# Designing an antibody Fv against a winged helix domain

The binder covers a surface of helices, neighbouring strands and a connecting loop on a winged helix DNA-binding domain-containing protein from Actinomycetes. All structures and outcomes here come from computation, not measurement.

Target sequence: MSELDPVIHPINRLRICATLNAAGATQGEVHREMKFATLRDHVGVSDATLSKQLSHLESAGYVHRNREYGLSRDRDVVWVQLTQKGKAAYDGHVAALREIAGQ

Starting Fv: VH: EVQLVESGGGLVQPGGSLRLSCATSGYTDGFLYVHWVRQAPGKGLEWVASIDNGGGSTNYNQRFKGRFTISLDKSKRTAYLQMNSLRAEDTAVYYCASDDDYTLDYWGQGTLVTVSS VL: DIQMTQSPSSLSASVGDRVTITCRASQSIPIFVVAFLHWYQQKPGKAPKVLISYASKLRSGVPSRFSGSGSGTDFTLTISSLQPEDFATYYCQHLFQGTLTFGQGTKVEIK

Here is the predicted structure of the unmutated complex.
């Protein structure tokens, strides 16, 4: 039984999770990371707003932020991905939305 | 400036093997996600495989999984495509390309692989 | 896997014509996500060059006569006034969860 996830339901957090999922910025079989700046631009929010929304998702265990991803010592770039828990929660949330919409 | 240089193409017999190289340079942020994309003569573009040189994750077009293997030497900033059990239909120009933001912004000039008796 | 079908496969046009190329995805992209759909131009003997990213974002250095639009399953590349250097093959390309899929291409030729 799929239920709406109150952490993911707010539109900005839904768009964050949807973007990370579509890009494959996840920890599962497909695992890649997305730059903070790229995610910000896709979601269409400010740095401060994205950081706050990611903190909510991170507190729930749904996203991970990493400063050490990359070829070498570029520690100034923040990378973001859905965790396995976040991926599962997002998939359940979308399934619940489809049931509500009758799809 | 980001540059990609393919090498290792050539003539090979059916059933043979060949390893392509994609040397990369010019990245300033330490990120490189490399793709192999091929194009048979007179045909369209076909994605083969990708590798994330940060985390080492690989993705394959299922048509090639098992025969083709993508790998990375991080110290040389070079990606490889090992091609085994080659067939005539594998004859193509093989490009490497890289993405910065999920768009293939940078492409090499391609290396020709010809598979024939 | 998501398949990308381009239409038409080829077309003939004159300099100055408006050209429209469509790309249809086999599955709809959810409304909460930006489309990872890109358009490339390829001239004979050359590597592809990106023109449009994310359905509608014109890449730096690309002439403004190129534009992209669309969402869901249907995406369009438009050349508002065809120039001699625009005779080439055009590809759409979608990315979803690490998988890249190209359309079969649209060859634009001189009429």

Binder residues are marked HC (heavy chain) or LC (light chain), and unmarked residues belong to the target. Numbering is sequential along each chain. Initially, the HC loops mainly face the strand from H31 to K35, while the LC loops lie across helical residues including A22, A23 and H42. Each design modifies the reference, meaning the best design so far.

## The helical face and adjoining strand

Does HC D101->N/LC V34->P bind the target more tightly than the reference?

Prediction: No, binding is weaker. In CDR-H3, HC N101 hydrogen-bonds to T38, which the aspartate only grazed. In CDR-L1, LC P34 keeps the valine's contact with H42 and adds T19. These gains do not explain the decline.

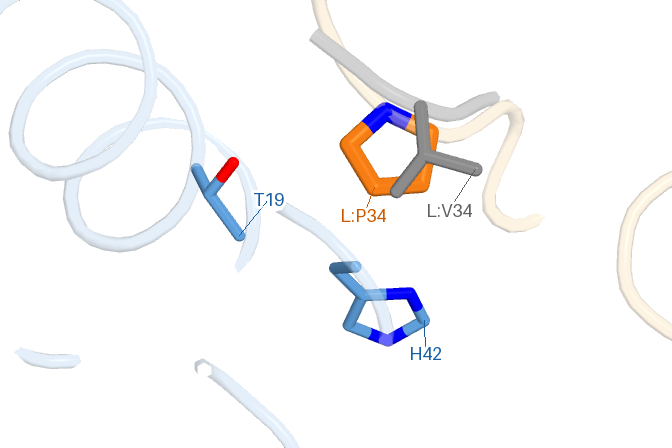
LC V34->P beside T19 and H42, with the old side chain gray, the new one orange and target residues blue. In every panel, a dashed line is a polar contact in that particular model; some don't hold up in repeat predictions, and the text doesn't count them.

Would HC Y33->H/HC D100->Y be expected to raise or lower binding?

Prediction: Neither; it likely stays about the same. HC H33 rests against R32 as the tyrosine did and adds a hydrogen bond. HC Y100 gives up the salt bridge to K35, and LC Q97 loosens its hold on N21 and A22. The gain and losses may offset each other.

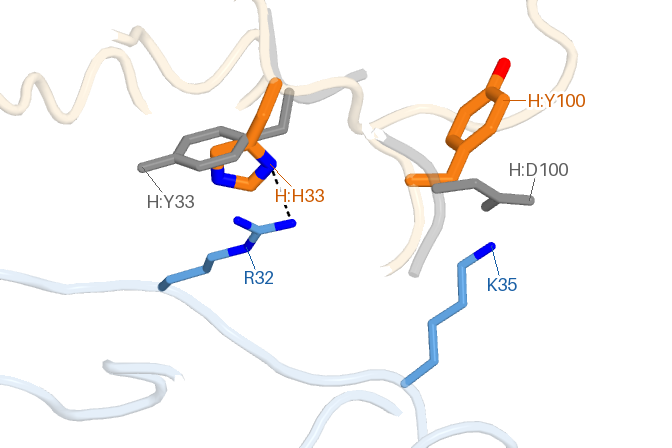
HC Y33->H/HC D100->Y with R32 and K35.

Would HC G55->D/LC F96->L bind less well than the reference?

Prediction: Yes, less well. HC D55 hydrogen-bonds to H31, where glycine had no steady contact. LC L96 still meets A22, but LC Q97 loses its bond to the N21 backbone. Losing either the flexible glycine or the broad aromatic ring could be responsible.

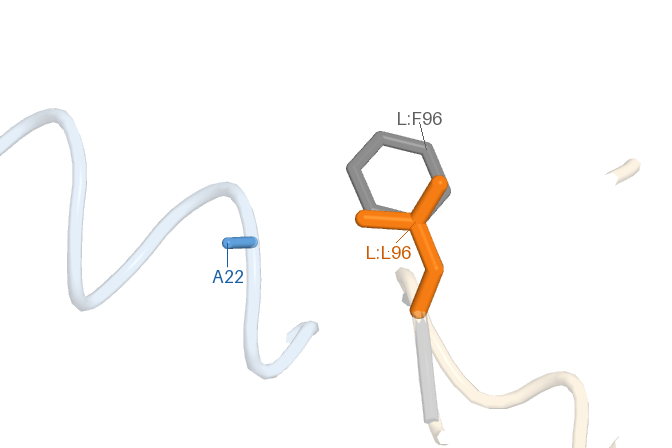
LC F96->L beside A22.

Does HC S57->L/HC D100->E improve on the reference's binding?

Prediction: No, binding declines. HC L57 still touches H31 but lacks serine's hydroxyl and loses the hydrogen bond to its backbone. HC E100 preserves the K35 salt bridge. Either longer side chain may fit less comfortably.

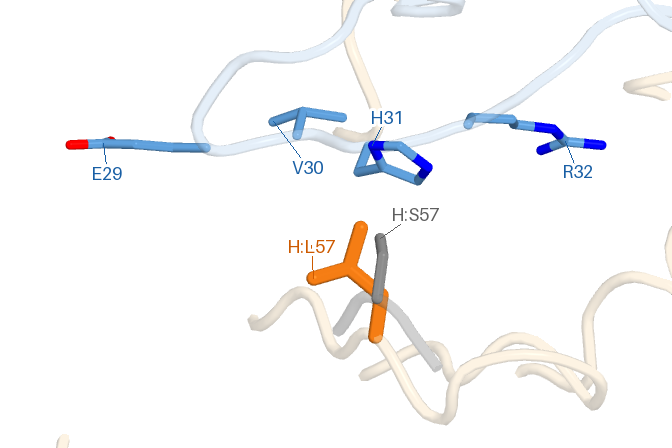
HC S57->L beside the stretch from E29 to R32.

## Around the target's R32

Is HC S57->G/HC Y102->F a tighter binder than the reference?

Prediction: No, binding is essentially unchanged. HC G57 lets go of H31, so the lost hydrogen bond alone probably does not explain the previous result. HC F102, in CDR-H3, loses tyrosine's bonds to R32 and the E33 backbone but stays against A23, R32 and M34. The ring seems to matter more than its hydroxyl.

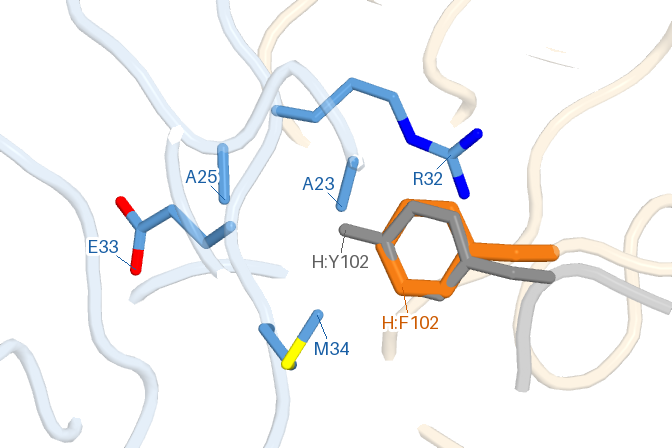
HC Y102->F among A23, R32, E33 and M34.

Is HC G30->R/LC G98->W likely to raise or lower binding?

Prediction: Neither, most likely. HC R30 only brushes L71 and W79, while LC W98 lies against V30 and R32, largely beyond glycine's reach. Meanwhile HC S57 leaves H31 and HC D100 loses its K35 salt bridge, perhaps cancelling the added packing.

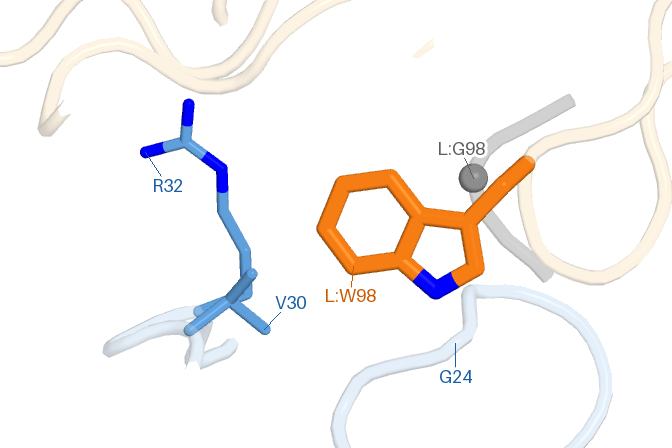
LC G98->W with G24, V30 and R32.

Would HC Y33->L/HC Y102->I bind the target less well?

Prediction: Yes, far less well. Both tyrosines lay against R32. HC L33 now scarcely reaches it, HC I102 retains only M34, and LC Q97 loses contacts with N21 and A22. Flat rings suit arginine's planar, charged end, and these branched aliphatic side chains appear to be poor replacements, though their separate costs are unknown.

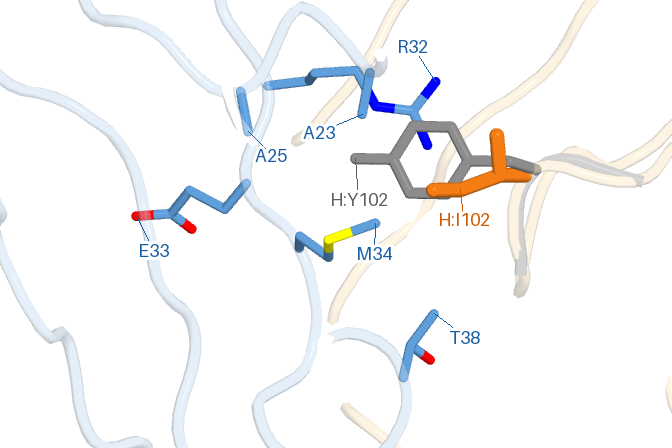
HC Y102->I with A23, R32, E33, M34 and T38.

Compared with the reference, does HC D29->S/HC Y33->W show improved binding?

Prediction: No, binding is on a par. HC W33 keeps a ring against R32. HC S29 forfeits the aspartate's salt bridge to K35, and HC S57 slips off H31, suggesting that neither contact is essential.

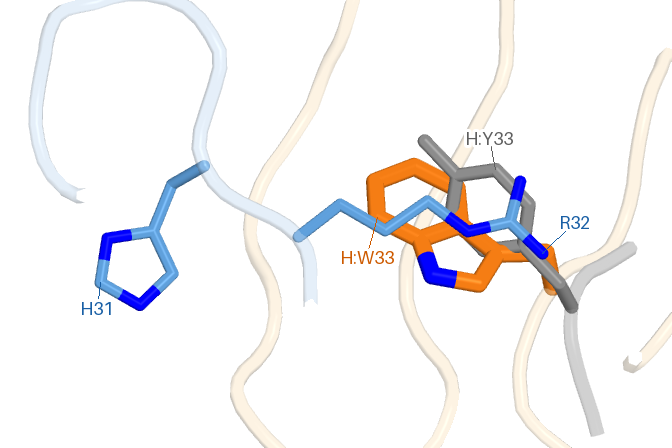
HC Y33->W beside H31 and R32.

Does HC N53->F/HC Y102->F bind more tightly?

Prediction: No, binding hardly changes. HC F53 finds no steady partner, whereas the asparagine touched L71. HC F102 again keeps the packing on A23, R32 and M34 without tyrosine's hydrogen bonds, further evidence that the hydroxyl is dispensable.

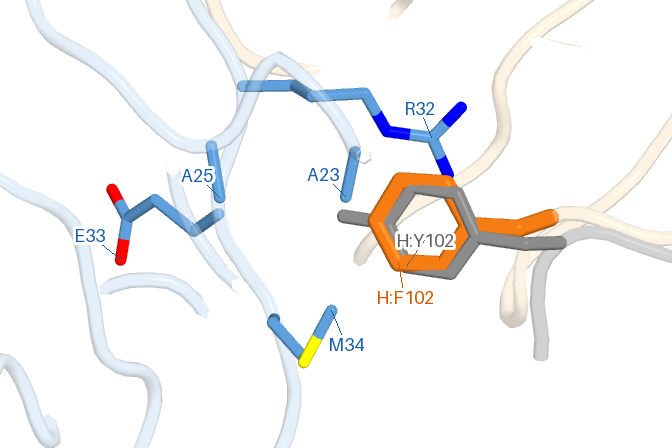
HC Y102->F with A23, R32, E33 and M34.

## The strand surface and the light-chain loops

Should HC G54->K/LC Y54->L raise or lower binding?

Prediction: Raise it, most likely. Glycine in CDR-H2 only skimmed G70, but HC K54 forms salt bridges with E33 and E68 and lies against W79. Lysine suits this patch, offering a positive tip for the acids and a hydrocarbon stem for the ring. LC L54 keeps tyrosine's contact with H42, which LC F36 now also reaches. The lysine is the likelier contributor, but neither substitution is tested alone. This design becomes the reference.

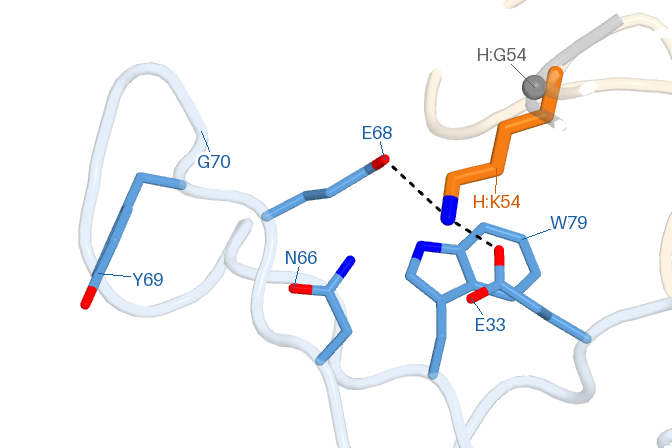
HC G54->K among E33, E68 and W79.

Would LC F96->Y/LC G98->S bind less well than the new reference?

Prediction: No, about as well. LC Y96 keeps an aromatic ring on A22. LC S98 makes a backbone-to-backbone hydrogen bond with A23, which glycine only grazed, and LC V33 gains T19. These additions bring no evident benefit.

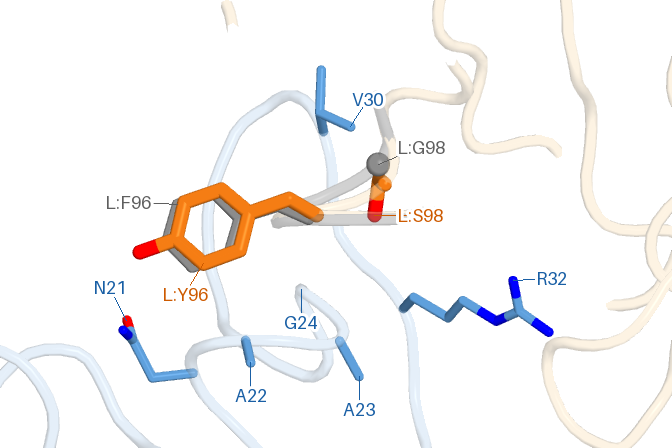
LC F96->Y/LC G98->S near A22, A23 and V30.

Does HC F31->Y/HC D52->V improve binding over the reference?

Prediction: Yes, binding improves. HC Y31 keeps phenylalanine's contact with W79 while also packing against and hydrogen-bonding to E68. HC V52 settles against R32, whereas the aspartate in the reference only brushed H31. Elsewhere, the HC D101 backbone bonds to H42, LC F32 reaches L97 and LC V34 reaches T19, although HC D100 loses K35. A closer overall fit plausibly explains the gain. Both substitutions are carried into the reference.

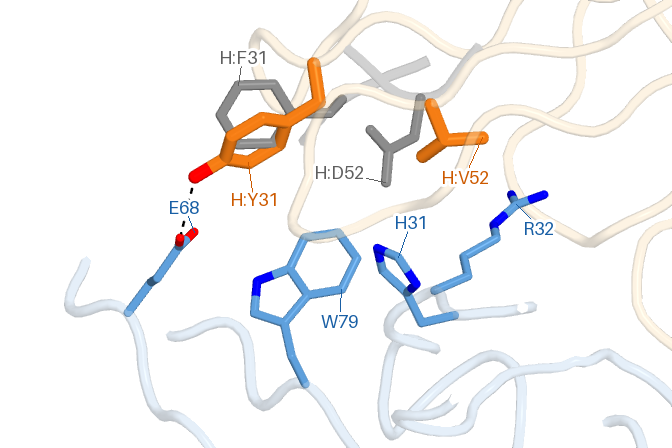
HC F31->Y/HC D52->V with H31, R32, E68 and W79.

## CDR-H3 and its neighbours

Does HC Y102->R/LC G98->N bind more tightly than this reference?

Prediction: No, binding is essentially unchanged. HC R102 gives up tyrosine's packing on A23, M34 and T38 but hydrogen-bonds to the backbone of A23, R32 and E33. It stays against R32 despite their like charges. LC N98 adds a bond to the G24 backbone, while HC D101 loses H42. The new bonds may just balance the costs.

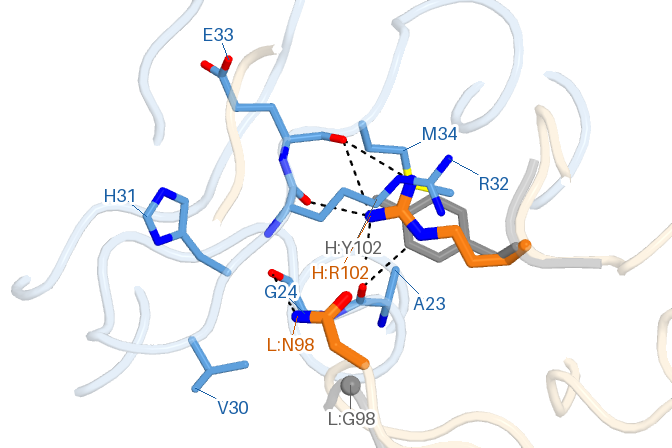
HC Y102->R/LC G98->N near A23, G24, R32 and E33.

Would HC G55->N/HC Y102->R be expected to strengthen or weaken binding?

Prediction: Probably neither. HC N55 bonds to the H31 backbone, which glycine barely approached. HC R102 makes the same backbone bonds as before and touches A23 and R32. HC D100 regains K35, but LC F32 leaves V94 and L97. Arginine's reach and flat end may let it stand in for a ring where isoleucine apparently cannot.

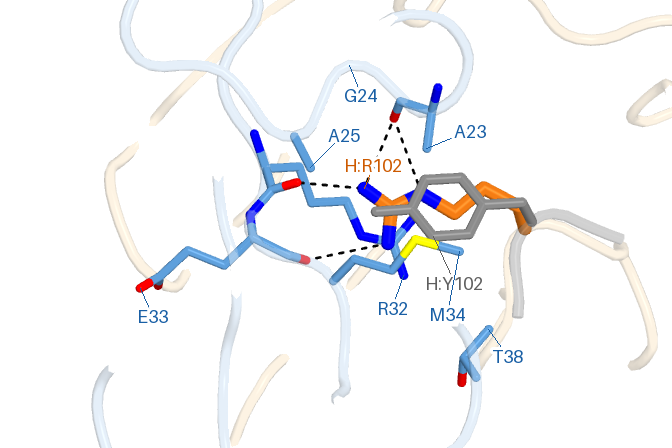
HC Y102->R with A23, R32, E33 and M34.

## CDR-L3 and the helix end

Would HC G55->D/LC L95->V bind less well than the reference?

Prediction: Yes, much less well. Leucine rested on A23, but the shorter LC V95 only grazes A22. HC D55, like the glycine, hardly touches H31. HC V52 also leaves R32, and gains elsewhere do not compensate. Both substitutions are suspect, since HC D55 appeared in an earlier design predicted to be weaker.

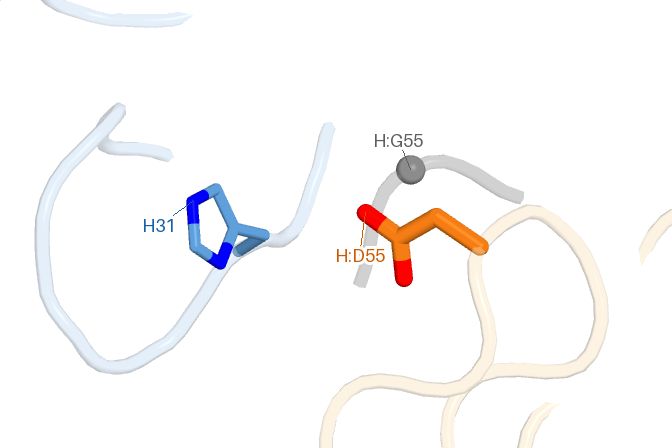
HC G55->D near H31, with the old binder laid onto the new pose.

Is binding improved with LC K57->G/LC L95->V?

Prediction: No, it declines sharply. LC G57 loses lysine's hydrogen bond to the D41 backbone, LC V95 again misses A23, and LC F32 leaves V94 and L97. The valine is common to this large drop and the previous one, implying that leucine's reach matters, though it is never changed alone.

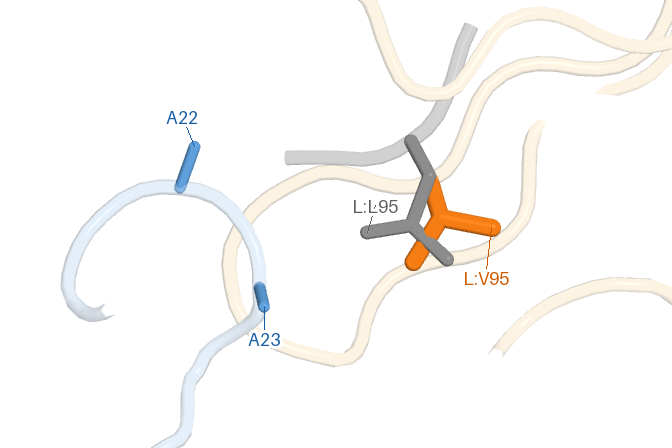
LC L95->V beside A22 and A23.

Does LC F96->E/LC Q97->W bind more tightly than the reference?

Prediction: No, binding is weaker. LC E96 largely abandons A22, whose methyl group offers nothing to a charge. LC W97 keeps the backbone bond to A22 and reaches V30 and K87, but loses glutamine's hydrogen bond to N21. Either loss could outweigh the new packing.

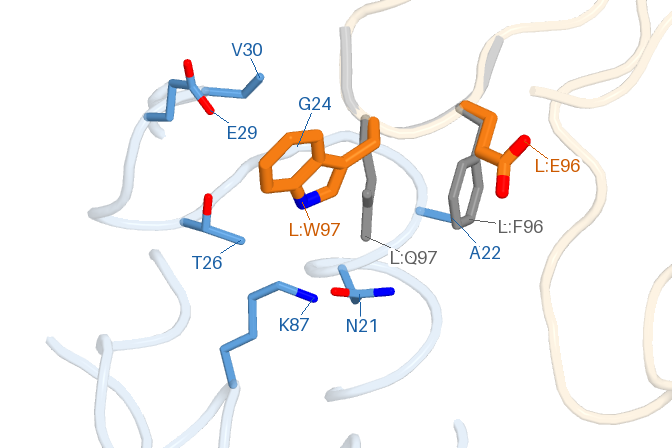
LC F96->E/LC Q97->W with N21, A22, V30 and K87.

## What the target wants

The best design overall carries HC F31->Y/HC D52->V/HC G54->K/LC Y54->L. It is predicted to bind better than the starting Fv, with a confidently modelled interface.

Final Fv: VH: EVQLVESGGGLVQPGGSLRLSCATSGYTDGYLYVHWVRQAPGKGLEWVASIVNKGGSTNYNQRFKGRFTISLDKSKRTAYLQMNSLRAEDTAVYYCASDDDYTLDYWGQGTLVTVSS VL: DIQMTQSPSSLSASVGDRVTITCRASQSIPIFVVAFLHWYQQKPGKAPKVLISLASKLRSGVPSRFSGSGSGTDFTLTISSLQPEDFATYYCQHLFQGTLTFGQGTKVEIK

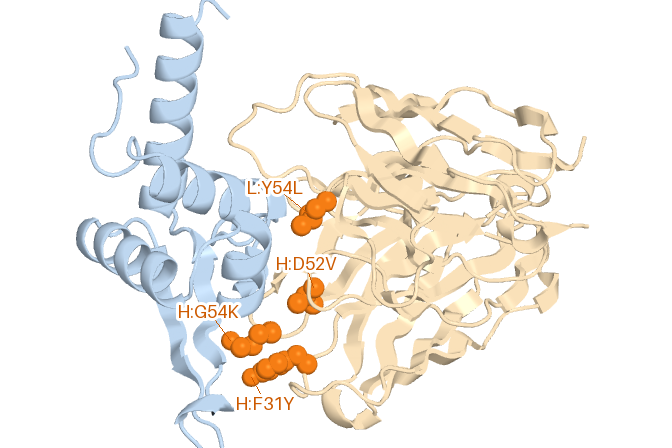
The whole final complex, with the target pale blue, the binder pale orange and side chains that differ from the start as orange spheres.

On the strands, the predictions favor lysine at HC 54 and tyrosine at HC 31 for the acidic and aromatic patch of E33, E68 and W79. Around R32, they favor rings at HC 33 and HC 102, with arginine tolerated at the latter, alongside HC V52 and the salt bridge from HC D99.

On the helices, they favor nonpolar cover: leucine at LC 95 for A23, an aromatic ring at LC 96 for A22, and LC V34, LC F36 and LC L54 around H42. LC F32 spans L14, A18 and the last helix, while LC Q97 and LC K57 supply hydrogen bonds to N21 and D41.

The predictions argue against replacing both rings at R32 with aliphatic side chains, shortening LC L95, or placing acids at HC 55 or LC 96, although all of this evidence comes from paired substitutions. Individual salt bridges to K35 appear expendable, and extra contacts at LC 98 bring no predicted gain.